# Shaping a minibinder against a PI3K/PI4K catalytic domain

The binder covers a largely hydrophobic face of a β-sheet, with its exposed edge and neighbouring loops, on a PI3K/PI4K catalytic domain-containing protein from Actinomycetota. This 69-residue minibinder lays a helix across the face and pairs its third strand with the edge.

Target: MRMPYSSNATYLVSLALDGKTIQAIYKPMRGERPLWDFAPGLHRREVAAYLLSEAMGLGCVPPTILRDGPSGEGSVQLLIESDPDEHYFTIFEQRQDLHDQFRAMCAFDILANNTDRKSGHVLVDKNNHVWGIDHGVCFSEDFKLRTVIWEFGGEKIAEDLMAKIEPLTQTVPLEVATLLSEQEVVAIIERAKWLFDGAQFPVDPSGRHYPWPLV

Starting binder: DDDLSDDELIDLLAYVFANFLDFGAGDDDVDVEVDDDGELTFTITLEFRGRRFRIEIRIRKLTDDERFR

Structure prediction before any mutation:
Amino acid sequence: MRMPYSSNATYLVSLALDGKTIQAIYKPMRGERPLWDFAPGLHRREVAAYLLSEAMGLGCVPPTILRDGPSGEGSVQLLIESDPDEHYFTIFEQRQDLHDQFRAMCAFDILANNTDRKSGHVLVDKNNHVWGIDHGVCFSEDFKLRTVIWEFGGEKIAEDLMAKIEPLTQTVPLEVATLLSEQEVVAIIERAKWLFDGAQFPVDPSGRHYPWPLV
Amino acid sequence: DDDLSDDELIDLLAYVFANFLDFGAGDDDVDVEVDDDGELTFTITLEFRGRRFRIEIRIRKLTDDERFR
């Protein structure tokens, strides 16, 4: 049997009205590639990531909704227009003014246990807003973090970001929790406690917590 | 009145998906055509926030271009 390196069935949705175009990415569950370490339903994790970002007041994930579409249930996420030649590594070096948003995303990825924060999954729009995309492999109950965002390791987490982490040490909002298993919800709380109690961004001591490819 | 804010664009997208692209709800009033390239094409008229819009909708499979992974 052929192994699944075929492309995901991911769709571009374009709405054209009066010379304007709104675009979104539709990821139906039916188009998901099977993974050894995540059950089907990666689309629900995309929606959960958006809702968690909103509940924390981070606003770092584009609007994402759960809908039945032409290929079945899936996630629909607003497409963020950005420079395709820019990614986390290039932006980090040139845009010191965006580093607080990268710090917020670093904390978010830890709480979400994001296993695939590639450099190209970090977008900057024309309003200097930093967005993270591709959260389909988040929220495993087992720690599996893989991210490119390690430059802040050892820094104290600022008080305003700590205040956004703190509520998750007690509870996960219901709208997020209903998209995940009980074990996955508990794991968010445990990661929030760990991060809050430590009050600093982690370092990667092994060098093994990077996605592949990096970009 | 041609200018939709980012928030209004997001709300319009959500409205379109809730009312015209949710095929699991069993609403069959929207004609869906699939062209030879596998692209789904719709033209709909809807009312949103007291305004009437005529919208062309296209849904296509992304290519293997790594930009959208």

All structures and outcomes here are computed predictions, untested by experiment. Each design is compared with the parent sequence, the best so far. Changes always refer to the binder.

## Design 1

Q: Do Leu13Lys, Val16Trp, Asp22Lys and Lys61Met improve predicted binding?

A: No, they make it far worse. Helix residues Leu13 and Val16 originally cover target Leu15, loop residue Asp22 lies near target Asp68, and strand residue Lys61 meets target Ala9 and Tyr11. The variant cannot be placed reliably. Charge and bulk on the hydrophobic helix face may outweigh any relief of repulsion at position 22.

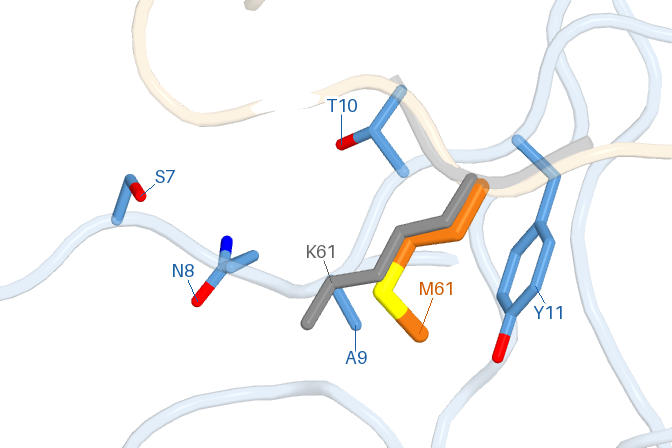
Lys61Met beside target Ala9 and Tyr11, with the old side chain gray, the new one orange and target residues blue. Throughout, dashed lines are the polar contacts of just the one model drawn; a bond that most other predictions lack is treated as absent in the text.

## Design 2

Q: Is Leu4Lys predicted to gain or lose affinity?

A: It is predicted to lose affinity. Leu4, in the opening loop, grazes target Leu17 and Lys20, while lysine finds no lasting partner. The binder shifts, gaining a salt bridge from Asp6 to target Lys20 but losing helix contacts with target Ile22, Pro63 and Arg67. Leucine may help seat the helix.

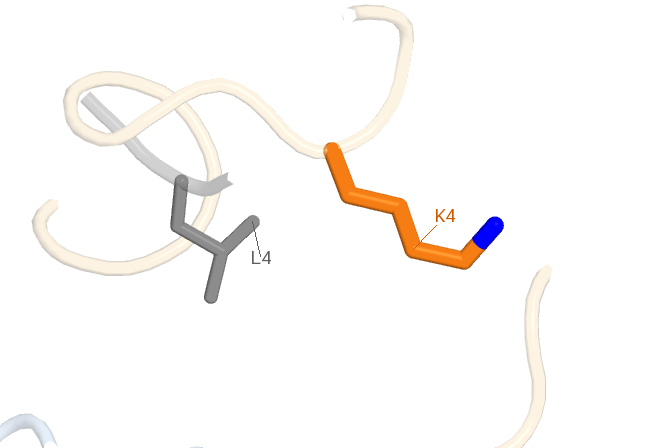
Leu4Lys, with the old binder laid onto the new pose and no target residue close enough to draw.

## Design 3

Q: Is the version with Leu13Phe, Val16Arg, Ile55Ala and Arg58Met predicted to be a better binder?

A: No, a far poorer one, with no dependable binding arrangement. In the parent, Leu13, Val16 and strand residue Ile55 surround target Leu15, while Arg58 pairs its backbone with target Ser14. Enlarging, charging and shrinking that hydrophobic cluster all at once probably spoils its fit.

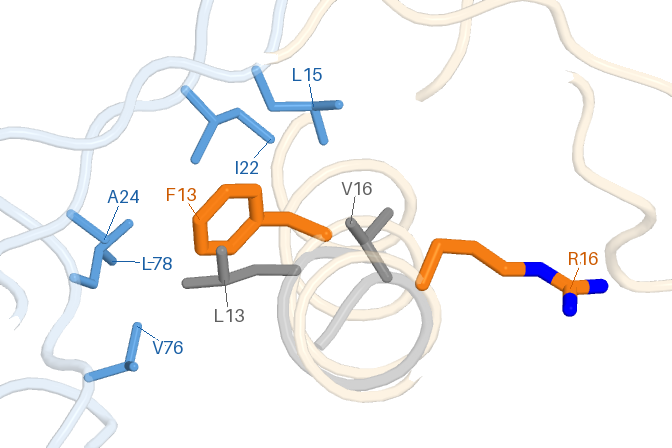
Leu13Phe and Val16Arg near target Leu15, Ile22 and Ala24.

## Design 4

Q: Does Leu9Lys improve predicted binding?

A: Yes, greatly. On the helix, leucine touches target Ile22; lysine keeps that contact and also reaches target Leu78. Binder Asp6, Leu12 and Leu13 gain contacts too. Lysine's long hydrocarbon stem can plausibly cover hydrophobic residues while its charged tip stays in water. This design becomes the parent sequence.

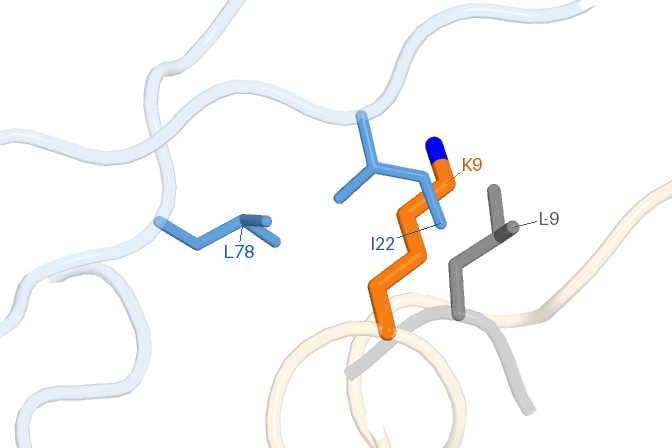
Leu9Lys beside target Ile22 and Leu78.

## Design 5

Q: Are Ile10Pro, Leu62Ala, Arg67Lys and Phe68Leu predicted to raise or lower affinity?

A: They are predicted to lower it sharply. Proline keeps Ile10's contact with target Pro63, loses target Ile65, and may distort the helix. In the final loop, Ala62 retains its backbone bond to target Thr10 but loses target Leu12. Lys67 lacks arginine's hydrogen bond to Thr10, and Leu68 only brushes the surface. The effects cannot be separated here.

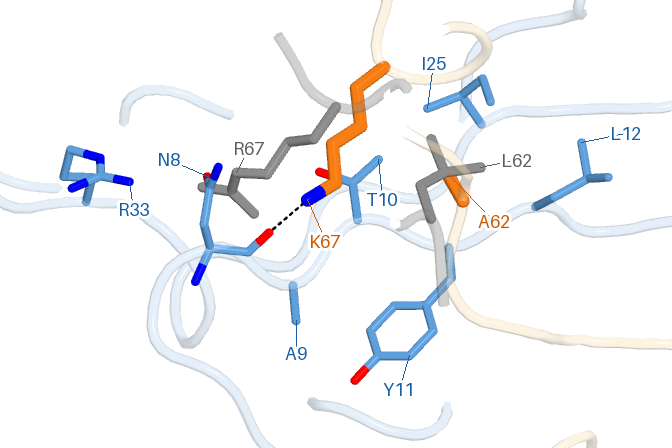
Leu62Ala and Arg67Lys near target Asn8, Thr10 and Leu12.

## Design 6

Q: Is the Asp2Arg version predicted to be a better binder?

A: No, it is on par with the parent. Asp2, in the opening loop, makes a backbone hydrogen bond to target Lys20, whereas arginine makes no persistent contact. That bond appears dispensable.

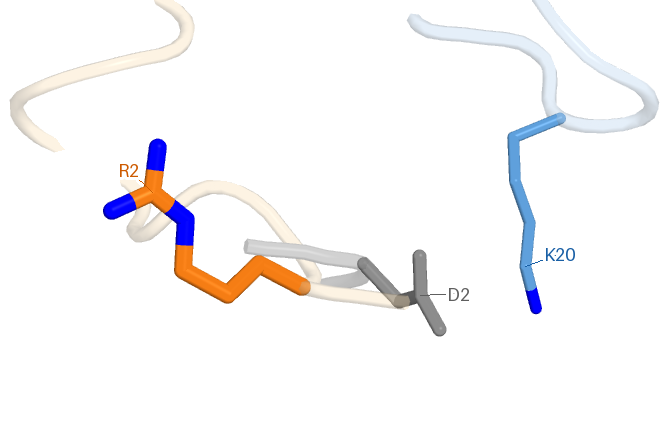
Asp2Arg near target Lys20.

## Design 7

Q: Does Asp2Ile improve predicted binding?

A: No, it is roughly neutral. Isoleucine trades the bond to target Lys20 for contact with target Asp18. Acidic, basic and hydrophobic residues fare alike, suggesting that position 2 contributes little.

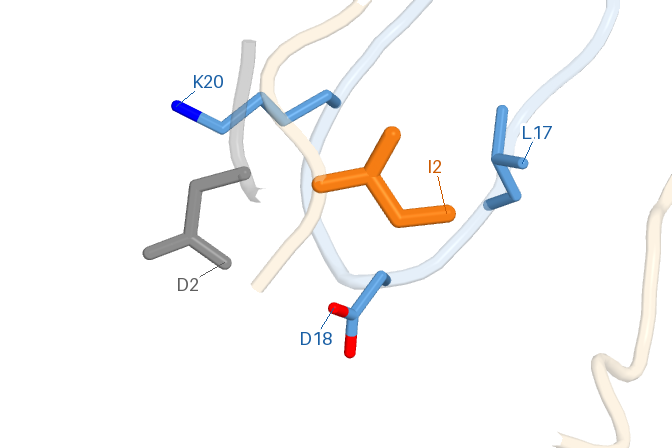
Asp2Ile near target Leu17, Asp18 and Lys20.

## Design 8

Q: Is Arg69Gln expected to gain or lose affinity?

A: Neither; predicted affinity holds. The binder's last residue goes from skimming target Pro84 to resting against target Leu79. That contact alone brings no clear benefit, and the parent stays.

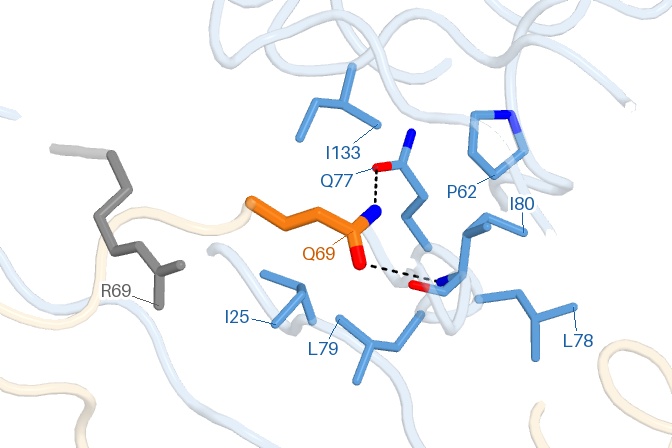
Arg69Gln near target Leu79 and Ile80, with the old binder laid onto the new pose.

## Design 9

Q: Is the version with Asp22Pro, Thr41Ile, Ile57Val and Lys61Arg predicted to be a better binder?

A: No, the two are comparable. The conservative third-strand changes preserve contacts: Val57 with target Leu15, Arg61 with target Ala9 and Tyr11. Position 41, on the second strand, stays off the interface. Pro22 removes both repulsion and contact with target Asp68, with no net gain for the set.

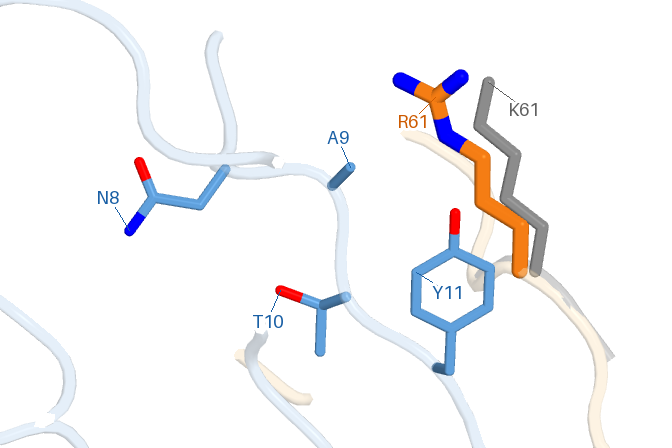
Lys61Arg beside target Ala9 and Tyr11.

## Design 10

Q: Do Asp3Met, Val16Pro, Phe23Asn and Arg67His improve predicted binding?

A: No, they make it much worse, leaving no trustworthy model of the complex. In the parent, Asp3 forms a salt bridge with target Lys20, and Val16, Phe23 and Arg67 meet target Leu15, Pro70 and Thr10, respectively. Proline within the helix is a plausible culprit, since it lacks the backbone hydrogen that helices rely on.

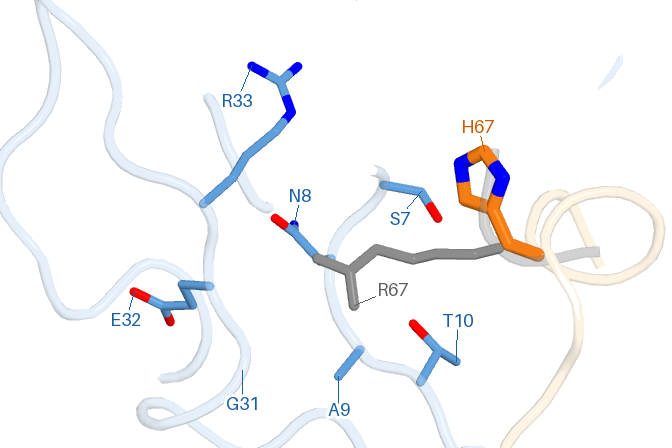
Arg67His near target Asn8 and Thr10.

## Design 11

Q: Is Arg67Lys predicted to gain or lose affinity?

A: Affinity is expected to hold. Lysine gives up the hydrogen bond to target Thr10 but still touches it, and bonds to target Ser7 and the Asn8 backbone. Either long, basic side chain seems to suit this polar loop, so this change alone is unlikely to explain Design 5.

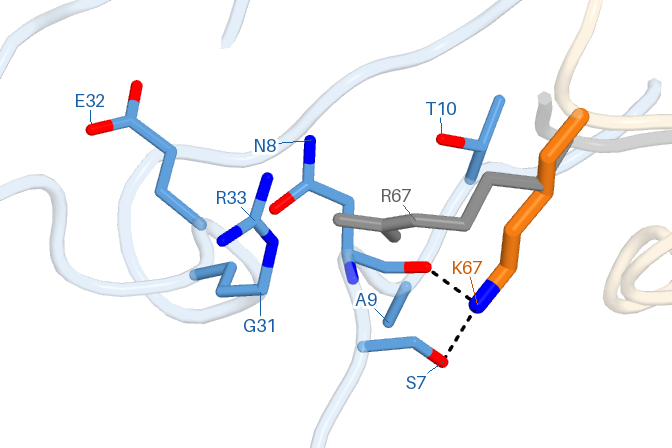
Arg67Lys near target Ser7, Asn8 and Thr10.

## Design 12

Q: Is the version with Phe23Asp, Leu62Val, Phe68Val and Arg69Gln predicted to be a better binder?

A: Yes, it is modelled as the better binder and becomes the parent sequence. Asp23 only skims target Pro70, while binder Leu21 and Phe42 gain target Met1. Val62 keeps its backbone bond and adds target Tyr11. Val68 reaches target Ile25, where phenylalanine had no regular partner.

Gln69 now hydrogen-bonds with target Lys27, Gln77 and the backbones of Leu78 and Ile80, nestling among target Leu79, Leu123 and Ile133. Since Arg69Gln alone is neutral, the smaller residues nearby may let the tail settle, but the credit belongs to the combination.

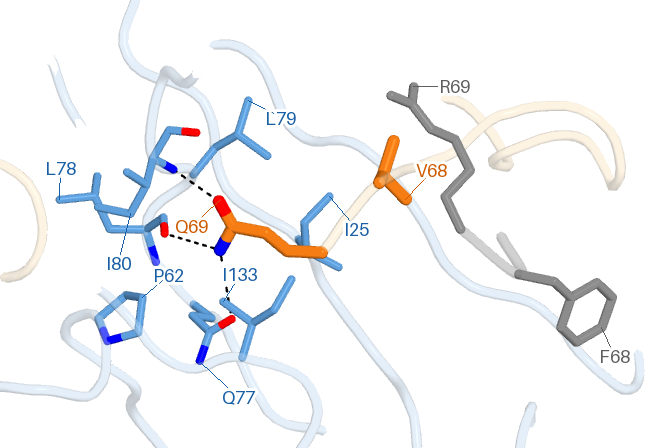
Arg69Gln and Phe68Val near target Ile25, Gln77 and Leu79, with the old binder laid onto the new pose.

## Design 13

Q: Do Lys9Thr, Leu12Met, Glu56Arg and Ile59Ser improve predicted binding?

A: No, it becomes far worse, and the binder's placement is uncertain. In the parent, Lys9 spans target Ile22 and Leu78, Leu12 touches target Leu15, and Glu56 pairs with the target Ala16 backbone. Strand residue Ile59 covers target Met3, Tyr11 and Val13. Short, polar residues at 9 and 59 probably leave hydrophobic surface uncovered.

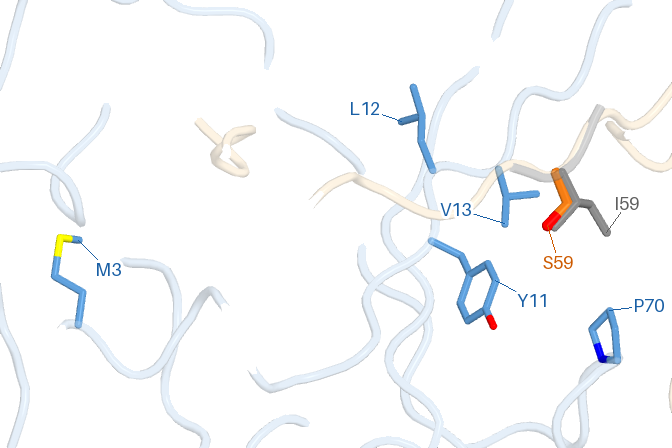
Ile59Ser near target Met3, Tyr11 and Val13.

## Design 14

Q: Are Asp3Glu, Asp22Leu, Ile59Met and Gln69Phe predicted to raise or lower affinity?

A: They are predicted to lower it. Glu3 switches its salt bridge from target Lys20 to Lys126. Leu22 loses the backbone bond to target Met1, and Met59 trades target Met3 for Tyr26 and Pro70. Phe69, lacking glutamine's amide, loses the hydrogen-bond network and just grazes target Ile133. Weaker anchoring at both the tail and target Met1 may explain the decline.

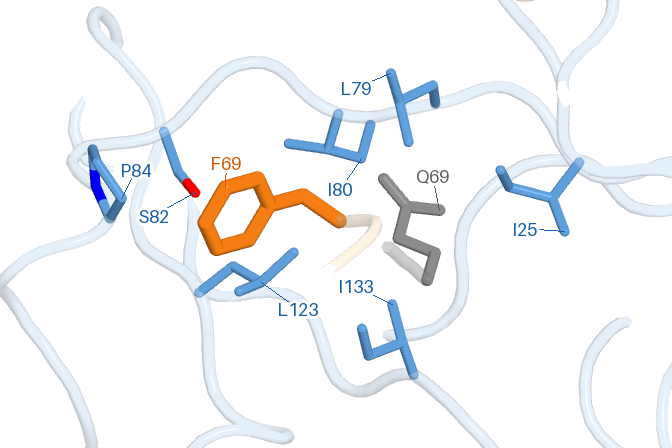
Gln69Phe near target Leu79, Leu123 and Ile133.

## Design 15

Q: Is the version with Lys9Trp, Asp23Val, Ile57Gln and Arg58Ile predicted to be a better binder?

A: No, a much poorer one. Trp9 keeps target Ile22 but exchanges Leu78 for Leu17 and Lys20, and the helix loses other contacts. Val23 sits clear of the target, and Ile58 preserves strand pairing. Gln57 puts a polar amide against target Val13 and Leu15. That mismatch and tryptophan's bulk are both plausible causes.

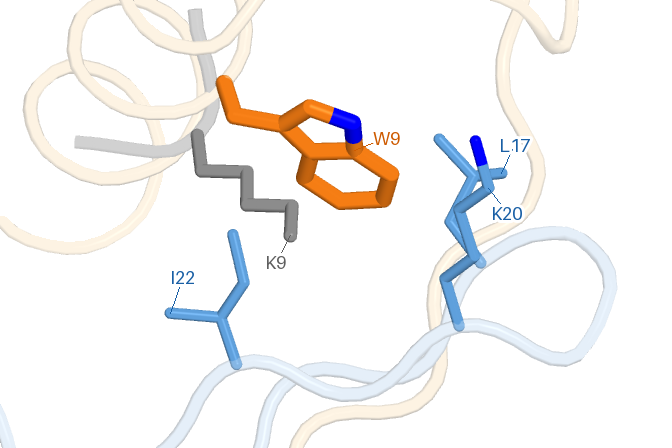
Lys9Trp near target Leu17, Lys20 and Ile22, with the old binder laid onto the new pose.

## Design 16

Q: Do Asp2Leu, Asp3Tyr, Leu4Gln and Leu13Arg improve predicted binding?

A: No, they worsen it greatly, and no convincing complex emerges. The loop changes remove Asp3's salt bridge to target Lys20 and replace two lightly engaged residues. Arginine brings charge to where Leu13 fits among target Leu15, Ile22 and Ala24, probably the larger problem.

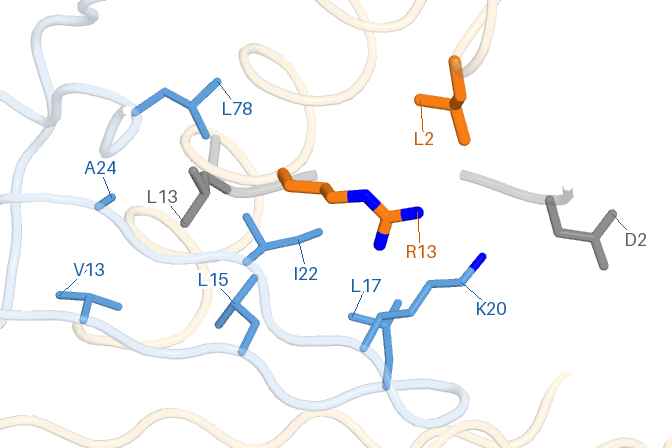
Leu13Arg and Asp2Leu near target Leu15, Lys20 and Ile22, with the variant laid onto the earlier design's pose.

## What this target wants

Design 12 is the best overall, carrying Leu9Lys, Phe23Asp, Leu62Val, Phe68Val and Arg69Gln. It is predicted to bind far better than the start, with a confidently modelled interface.

Final binder: DDDLSDDEKIDLLAYVFANFLDDGAGDDDVDVEVDDDGELTFTITLEFRGRRFRIEIRIRKVTDDERVQ

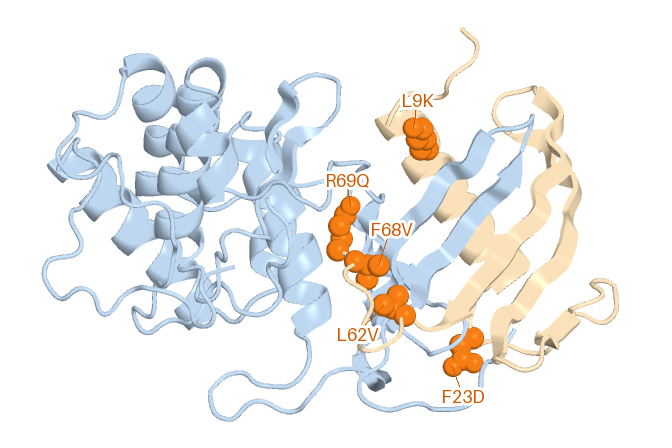
The final complex, with the target pale blue, the binder pale orange and side chains that differ from the start as orange spheres.

The predictions favor a hydrophobic core over target Val13 and Leu15, supplied by binder Leu12, Leu13, Val16, Phe17 and aliphatic residues at 55, 57 and 59. Binder positions 56, 58, 60 and 62 pair their backbones with the target's edge. Lysine at 9, reaching target Ile22 and Leu78, is the clearest single gain. Glutamine at 69 is favored together with valines at 62 and 68 and aspartate at 23. Position 2 is tolerant, and 67 accepts arginine or lysine.

The predictions favor keeping Leu4 and, less certainly, Asp3 opposite target Lys20. They argue against charge or extra bulk at 13 and 16, proline in the helix, and polar residues at 57 and 59, though those warnings come from combined changes.